Nanobody edits against a bacterial KTSC domain-containing protein

The target is a bacterial KTSC domain-containing protein, or possibly one domain of it, with this sequence: MIVKFKGNSLGYSDLSEDQLYCVIGIEADHFRLLNDSGKPYLYPPEGFDIVDPREPEDWINQFGENGERYSYPGPLNQVGFFEDFFDRKHQQVSMFWRIVNRNLSKAA

The binder is a nanobody that starts as: QVQLQESGGGLVQAGGSLRLSCAASGRTSSLRAMGWFRQAPGKEREFVTAINWSDGSTNYADSVKGRFTISRDNAKNTAYLQMNSLKPEDTAVYYCAGLRNDGPLNYRFFLYWGQGTQVTVSS

Predicted structure:
């Protein structure tokens, strides 16, 4: 899934207007993507146009009690994974970049 | 996960004061900010105030500036809301909210929520 950032009316200084971003996953209906600082942040979908709606085949879909969507590759789709990643836990940091590098090598 | 628990709500006369507390537990290292929202009957939930967890900077809705003060105690993982000069229009359920450290500093991005505490201001 590829999205385009509409512009800074929402005040996201770590994104560039009209820049395309690859959606790594969806958490509580928010897009997780690598921002201009290389951090895998969550953003509300209202700030983006969907340029390519095709979803990765390796995503596993889950839904919360209110229907909110969670979609990640299986290894990233664990409760607390990104909390551990931002706490710099070695296992989660290594797993995240392994998945990202695997996906980049497929696009090459 | 982070769990948030509010306390300190209640009934108070107009012109009075209340202090709300919000204790965070669980993976509190994932918090970038804590804040307060409120919802009056028949209205949408609205932003009241937030405090940045690392640098202590604050942000207030215009309707509460000068009357409400947010503070924090990082050792206790607790945010406080001091509400002074209360008005009947401040009557609402007050929700503590937590901003995750994996998103922009934007109040629309609060993903952790408390159960809410009732504040009632009688005229």
């Amino acid at each position: 899934m590829i999205v385009k950032f509409k512009g800074n009316s929402l005040g996201y200084s770590d994104l560039s207007e009209d820049q395309l971003y690859c959606v790594i996953g969806i958490e509580a209906d928010h897009f997780r993507l690598l921002n201009d600082s290389g951090k895998p942040y969550l953003y509300p979908p209202e700030g983006f146009d969907i340029v390519d709606p095709r979803e990765p085949e390796d995503w596993i879909n889950q839904f919360g009690e209110n229907g909110e969507r969670y979609s990640y590759p299986g290894p990233l789709n664990q409760v607390g994974f990104f909390e551990d990643f931002f706490d710099r836990k070695h296992q989660q940091v290594s797993m995240f970049w392994r998945i990202v590098n695997r996906n980049l090598s497929k696009a090459a | 996960q982070v769990q948030l628990q509010e306390s300190g709500g209640g009934l108070v006369q107009a012109g009075g004061s209340l202090r709300l507390s919000c204790a965070a537990s669980g993976r509190t290292s994932s918090l970038r900010a804590m804040g307060w929202f409120r919802q009056a009957p028949g209205k949408e939930r609205e932003f009241v105030t937030a405090i940045n967890w690392s640098d202590g900077s604050t942000n207030y809705a215009d309707s509460v500036k000068g009357r409400f003060t947010i503070s924090r105690d990082n050792a206790k993982n607790t945010a406080y809301l001091q509400m002074n000069s209360l008005k009947p229009e401040d009557t609402a359920v007050y929700y503590c909210a937590g901003l995750r450290n994996d998103g922009p500093l934007n109040y629309r991005f609060f993903l952790y929520w408390g159960q809410g505490t009732q504040v009632t201001v009688s005229s």

The site has an acidic helical stretch carrying Glu83, Phe86 and Asp87, a strand surface with Glu27, His30, Arg32 and Pro40 to Tyr43, and a flank that includes Leu10, Tyr12 and Pro44. Both chains are numbered sequentially, with no antibody scheme. All structures and outcomes here are computed predictions, not measurements.

In the starting design, the binder's Gln1 and its CDR1 residues Arg27, Ser29 and Ser30 meet the acidic stretch. CDR3 covers the rest, with Arg100 and Asp102 forming salt bridges to target Glu27 and Arg32 respectively, Pro104 and Asn106 lying against target Tyr12, and Phe109 against target His30.

The first candidate, Pro104Leu, shows poorer predicted binding than the starting design. The CDR3 proline rests against target Tyr12 and Tyr43, and with leucine the binder cannot be placed reliably. Proline probably both fits these aromatic rings and stiffens the loop.

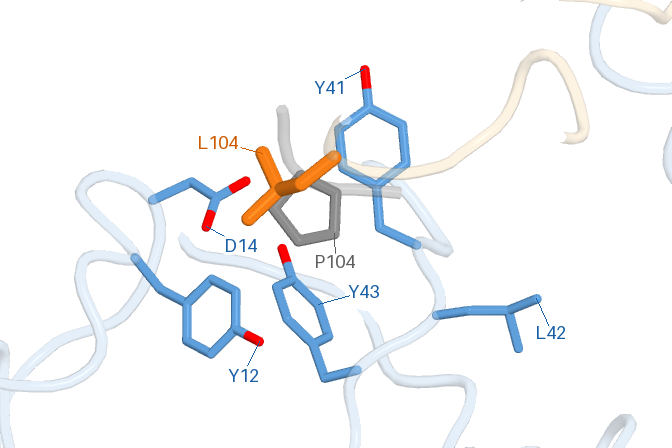
Pro104Leu is shown near target Tyr12 and Tyr43, with the old side chain gray, the new one orange and target residues blue. In every panel, a dashed line is a polar contact in that particular model; only those that persist from model to model count as bonds in the text.

The computed verdict on Asp102Glu is detrimental. The aspartate pairs with target Arg32, lies against Phe86 and makes a main-chain hydrogen bond with Leu42. Glutamate keeps the charge but leaves the binding mode uncertain, so its extra methylene may make these contacts hard to satisfy together.

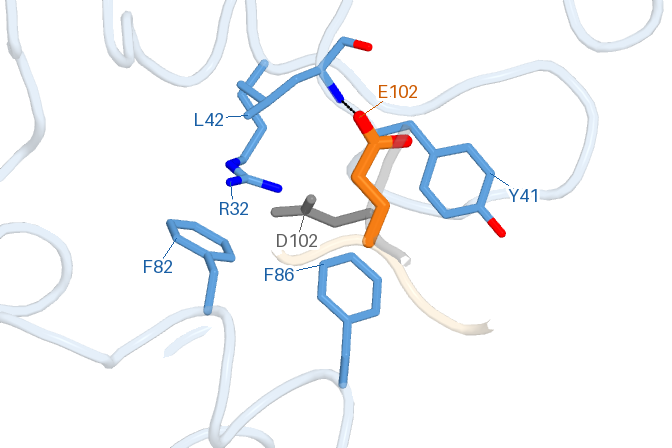
Asp102Glu is shown with target Arg32, Leu42 and Phe86.

Asn101Thr, compared with the current lead, is predicted to reduce affinity. This CDR3 asparagine only grazes target Tyr41 and Phe86, yet threonine gives no dependable complex. Such light contacts do not explain the loss, though a beta-branched residue might distort the loop.

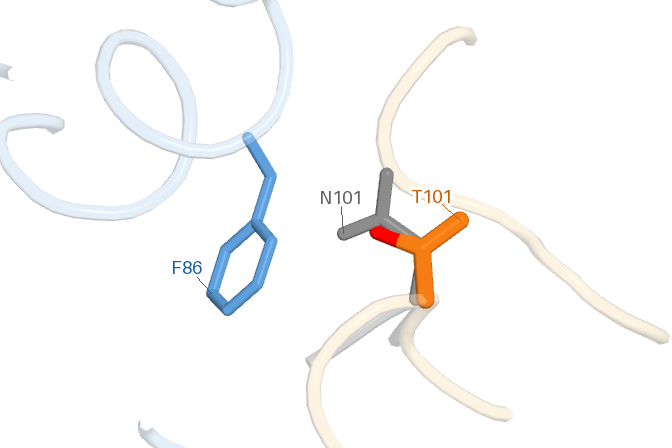
Asn101Thr is shown beside target Phe86.

The Asp102Leu candidate shows weaker modelled binding, and the starting design remains the lead. Leucine removes a negative charge near target Glu27, but it also gives up the salt bridge to target Arg32, and no convincing arrangement emerges. Together with the glutamate result, this suggests that both charge and length matter here.

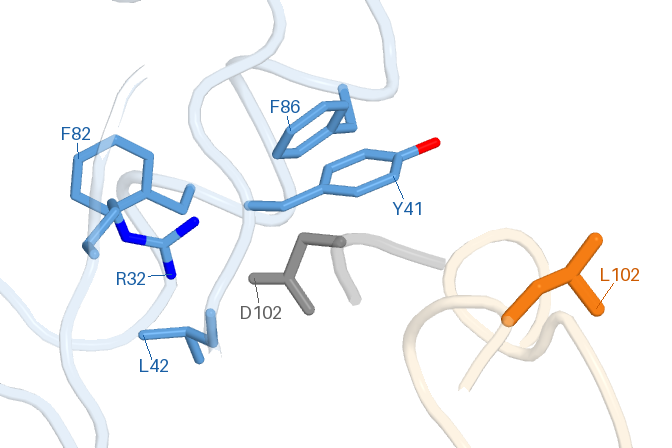
Asp102Leu is laid onto the earlier design's pose, with target Arg32, Leu42 and Phe86.

Gly103Gln is computed to be strongly beneficial and becomes the current lead. Glycine and glutamine alike only brush target Tyr41 and Leu42, so local contacts do not account for the gain. Farther along CDR3, binder Arg108 now meets target Leu10, which may mean that replacing the flexible glycine settles the loop differently.

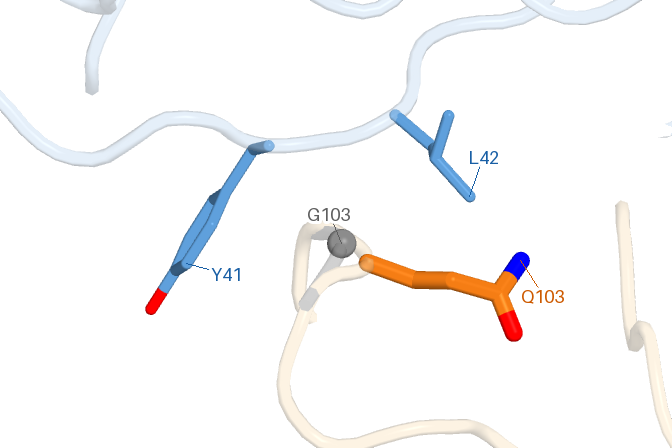
Gly103Gln is shown with target Tyr41 and Leu42.

Leu111Val is predicted to reduce affinity sharply against the current lead. The CDR3 leucine just reaches target Ala28, His30 and Leu42, whereas valine keeps no consistent contact, presumably because it is shorter. A new hydrogen bond from the binder's own Arg32 to target Tyr41 does not compensate.

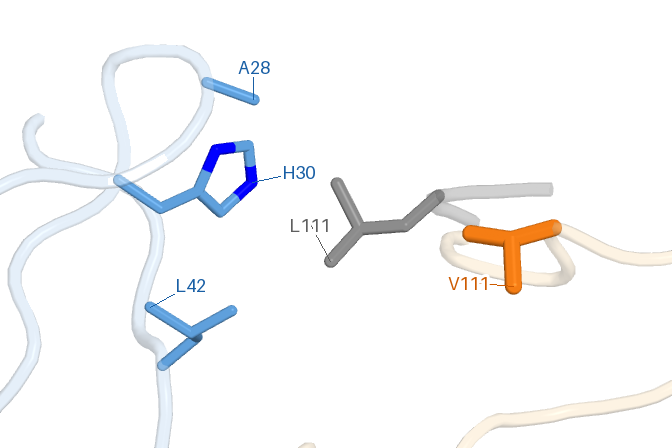
Leu111Val is shown with target Ala28, His30 and Leu42.

The Arg27His candidate shows better predicted binding, and the edit joins Gly103Gln in the lead. Before the edit, the CDR1 arginine lies against target Glu83 and Asp84 and forms salt bridges with Asp84 and Asp87. Histidine keeps the Glu83 contact and hydrogen-bonds to Asp87. Even on this acidic surface, a compact, well-placed donor appears to be worth more than a long, flexible cation.

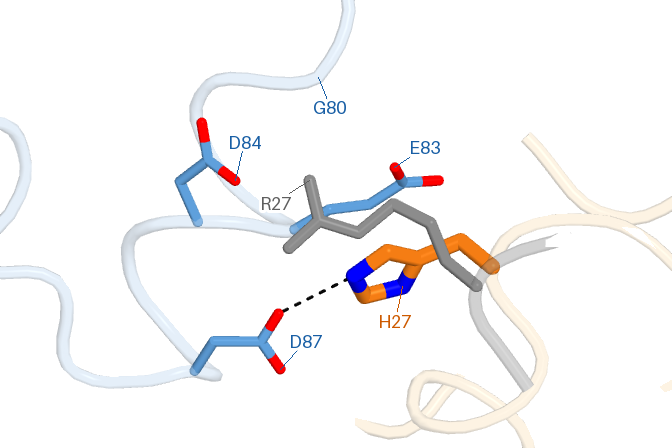
Arg27His is shown with target Glu83, Asp84 and Asp87.

For Arg32Tyr, in the binder's CDR1, the computed verdict is strongly detrimental. The arginine skims target Tyr41, while tyrosine finds no lasting partner. Binder Tyr112 gains a hydrogen bond to target Glu83, but binder Ser29 loses its bond to target Asp87, so the cost may be indirect.

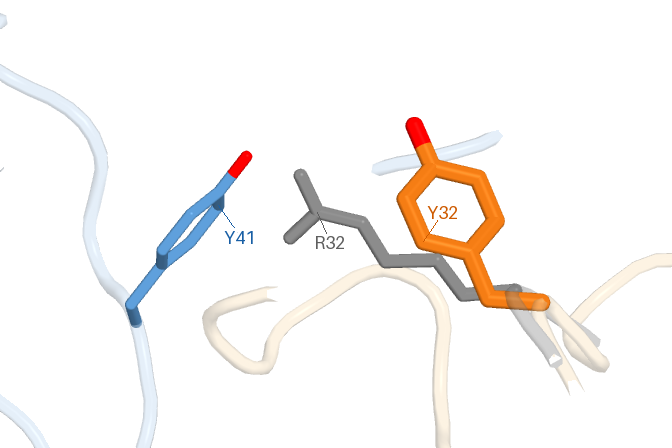
The binder's Arg32Tyr is shown beside target Tyr41.

His27Ile, set against the current lead, is expected to lower affinity greatly. Isoleucine still touches target Glu83, but its side chain cannot hydrogen-bond to Asp87, and binder Ser29 lets go of that residue too. Binder Arg100 gains a salt bridge to target Glu83 and binder Arg108 a bond to the backbone of target Ser9, apparently a poor exchange.

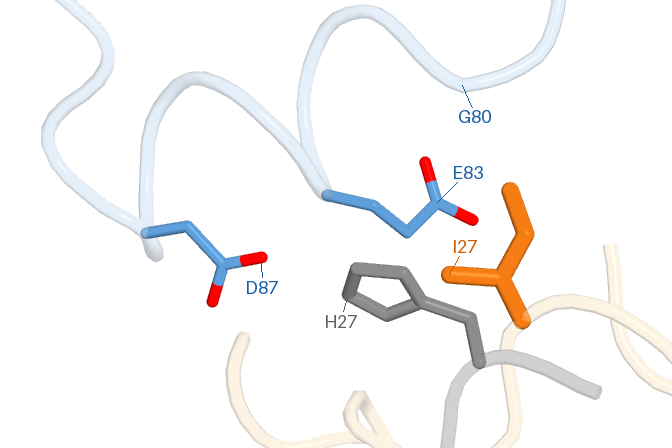
His27Ile is shown with target Gly80, Glu83 and Asp87.

The Gln103Trp candidate shows much poorer predicted binding. Glutamine sits lightly by target Tyr41 and Leu42, whereas tryptophan leaves the binder without a reliable placement. The indole may be too bulky for this part of the loop.

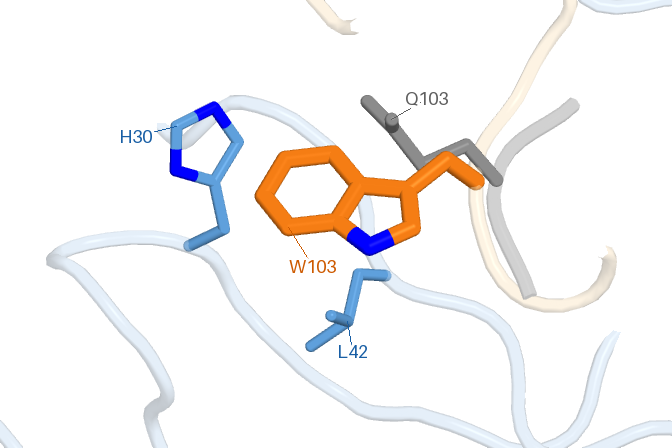
Gln103Trp is shown with target His30 and Leu42.

His27Asn is computed to be detrimental. Asparagine keeps the contact with target Glu83 but, although polar, does not reproduce the hydrogen bond to Asp87, which suggests that donor geometry matters. Elsewhere, binder Gln1 and Tyr112 pick up target Val79 and Glu83 respectively, while binder Leu111 loses contact with target His30.

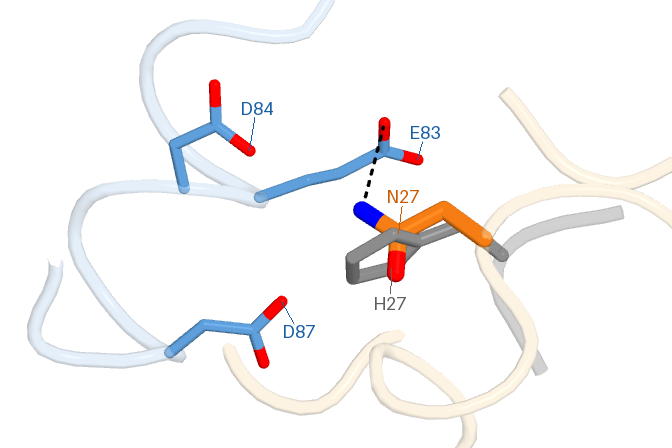
His27Asn is shown with target Glu83, Asp84 and Asp87.

Gln103Val is predicted to bind far more weakly than the current lead. Valine makes the same glancing contacts with target Tyr41 and Leu42, but the neighbouring binder Asp102 no longer nestles against Leu42, and binder Phe109 picks up target Tyr12. With glycine, tryptophan and valine all behind glutamine, this position probably acts through loop shape.

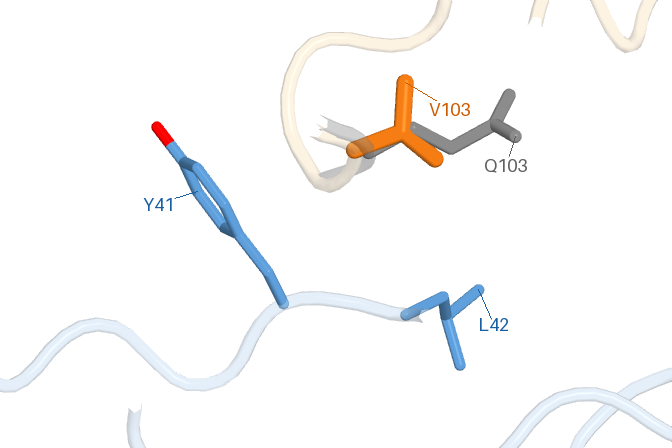
Gln103Val is shown with target Tyr41 and Leu42.

The Asn106Tyr candidate shows poorer modelled binding. The CDR3 asparagine hydrogen-bonds to the backbone of target Leu10 and leans on Tyr12. Tyrosine lies against both but loses the bond, and the added nonpolar contact seems not to repay it.

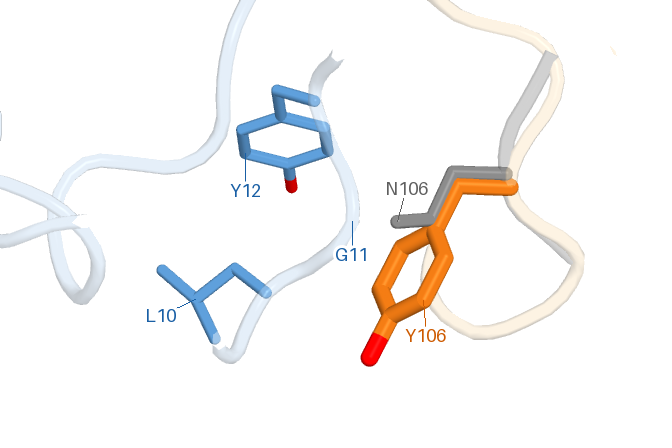
Asn106Tyr is shown with target Leu10, Gly11 and Tyr12.

The computed verdict on Asp102Glu, now made in the Arg27His + Gly103Gln lead, is strongly detrimental. Glutamate holds on to target Arg32 and Phe86 but loses both the main-chain bond and the packing with Leu42, and the binder shifts. Its Gln1, His27 and Ser30 find new contacts, but the hydrogen bonds from Gln1 to target Glu83 and from His27 and Ser29 to target Asp87 disappear. One extra methylene in CDR3 thus seems to disturb CDR1 as well.

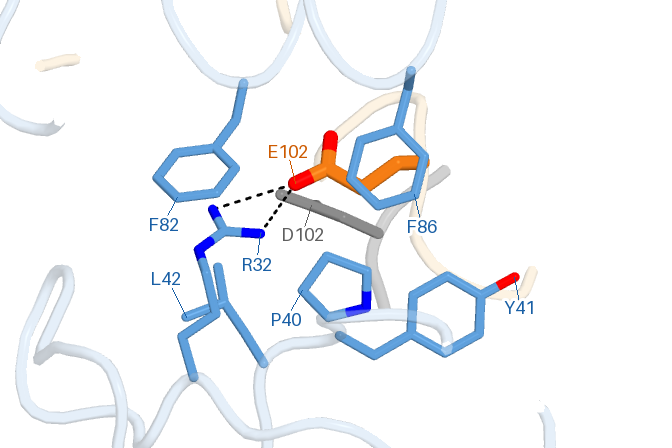
Asp102Glu is shown with target Arg32, Pro40, Leu42 and Phe86.

Phe109Asp, compared with the current lead, is predicted to enhance affinity and is carried forward. By this stage the CDR3 phenylalanine rests only on target Pro44. Aspartate keeps that contact and also meets target His30, forming a hydrogen bond with it. A carboxylate is a good partner for an imidazole NH, which plausibly explains the gain.

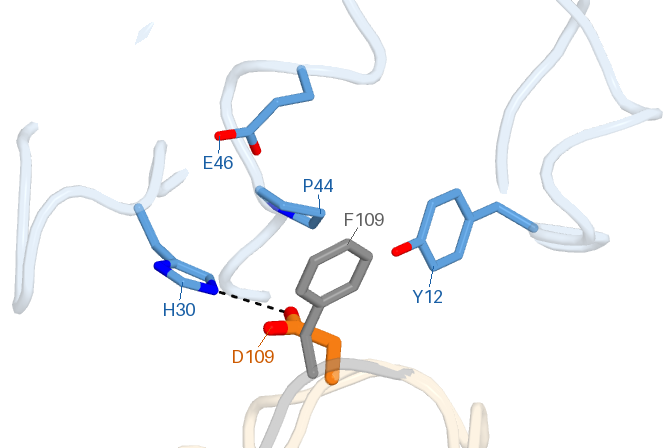
Phe109Asp is shown with target Tyr12, His30 and Pro44.

The Asp109Thr candidate shows much weaker predicted binding. Threonine lies against target Tyr12 and Pro44 and gives up His30. New contacts from binder Asn106 to the target Gly11 backbone and from binder Leu111 to target Ala28 do not rescue it, so being small and polar is apparently not enough here.

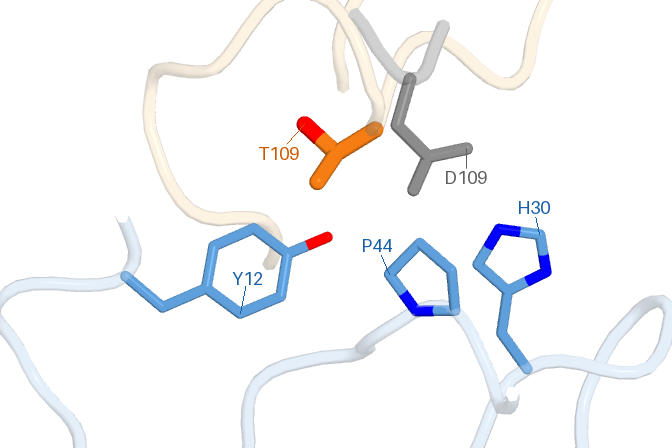
Asp109Thr is shown with target Tyr12, His30 and Pro44.

Pro104Trp is computed to be strongly detrimental. Tryptophan spreads over target Tyr12, Ser13 and Asp14 and hydrogen-bonds to the Gly11 backbone, but abandons Tyr43. Binder Arg100 and Asp109 gain polar contacts with target Glu83 and Tyr12, while binder His27 loses its bond to target Asp87 and Asp109 its packing against target His30. As with leucine, losing proline's shape and rigidity seems to cost more than a larger side chain returns.

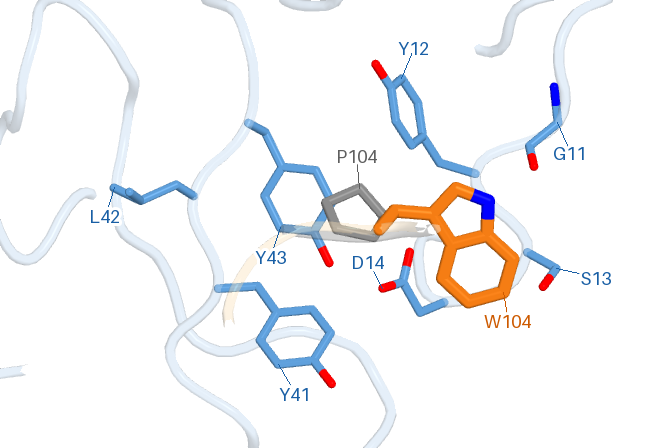
Pro104Trp is shown with target Gly11, Tyr12, Ser13, Asp14 and Tyr43.

The best design overall is Arg27His + Gly103Gln + Phe109Asp, which has a confidently modelled interface and is predicted to bind far better than the start. Its sequence is: QVQLQESGGGLVQAGGSLRLSCAASGHTSSLRAMGWFRQAPGKEREFVTAINWSDGSTNYADSVKGRFTISRDNAKNTAYLQMNSLKPEDTAVYYCAGLRNDQPLNYRDFLYWGQGTQVTVSS

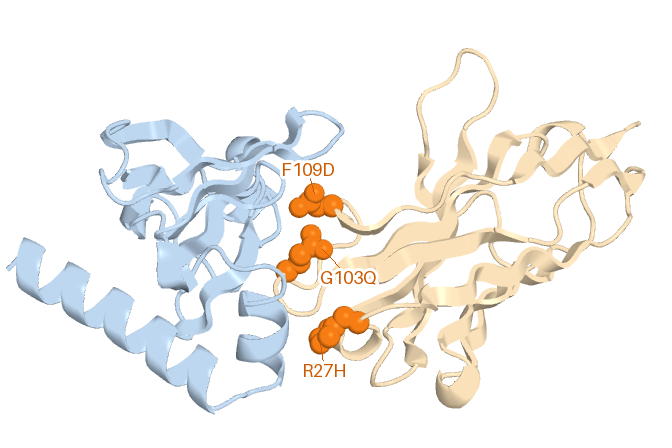
The final complex has the target in pale blue and the binder in pale orange, with side chains that differ from the start as orange spheres.

Against this target, the predictions favor well-placed polar contacts on a closely fitted CDR3. In that loop they favor aspartate at 102 for target Arg32, Leu42 and Phe86, proline at 104 against target Tyr12 and Tyr43, asparagine at 106 for the target Leu10 backbone, and aspartate at 109 with leucine at 111 for target His30. In CDR1 they favor histidine at 27, which shares target Asp87 with binder Ser29. Binder Gln1, Ser29 and Arg100 also make polar contacts in the final interface, though no edit tests them.

The binder's Arg32, Asn101 and Gln103 make little direct contact, yet each is preferred to the alternatives tried. The predictions argue against lengthening or neutralizing Asp102, putting large aromatics at 32, 103, 104 or 106, using beta-branched residues at 27, 101, 103, 109 or 111, and trading the hydrogen bonds to target Asp87, Leu42, Leu10 or His30 for extra contacts elsewhere.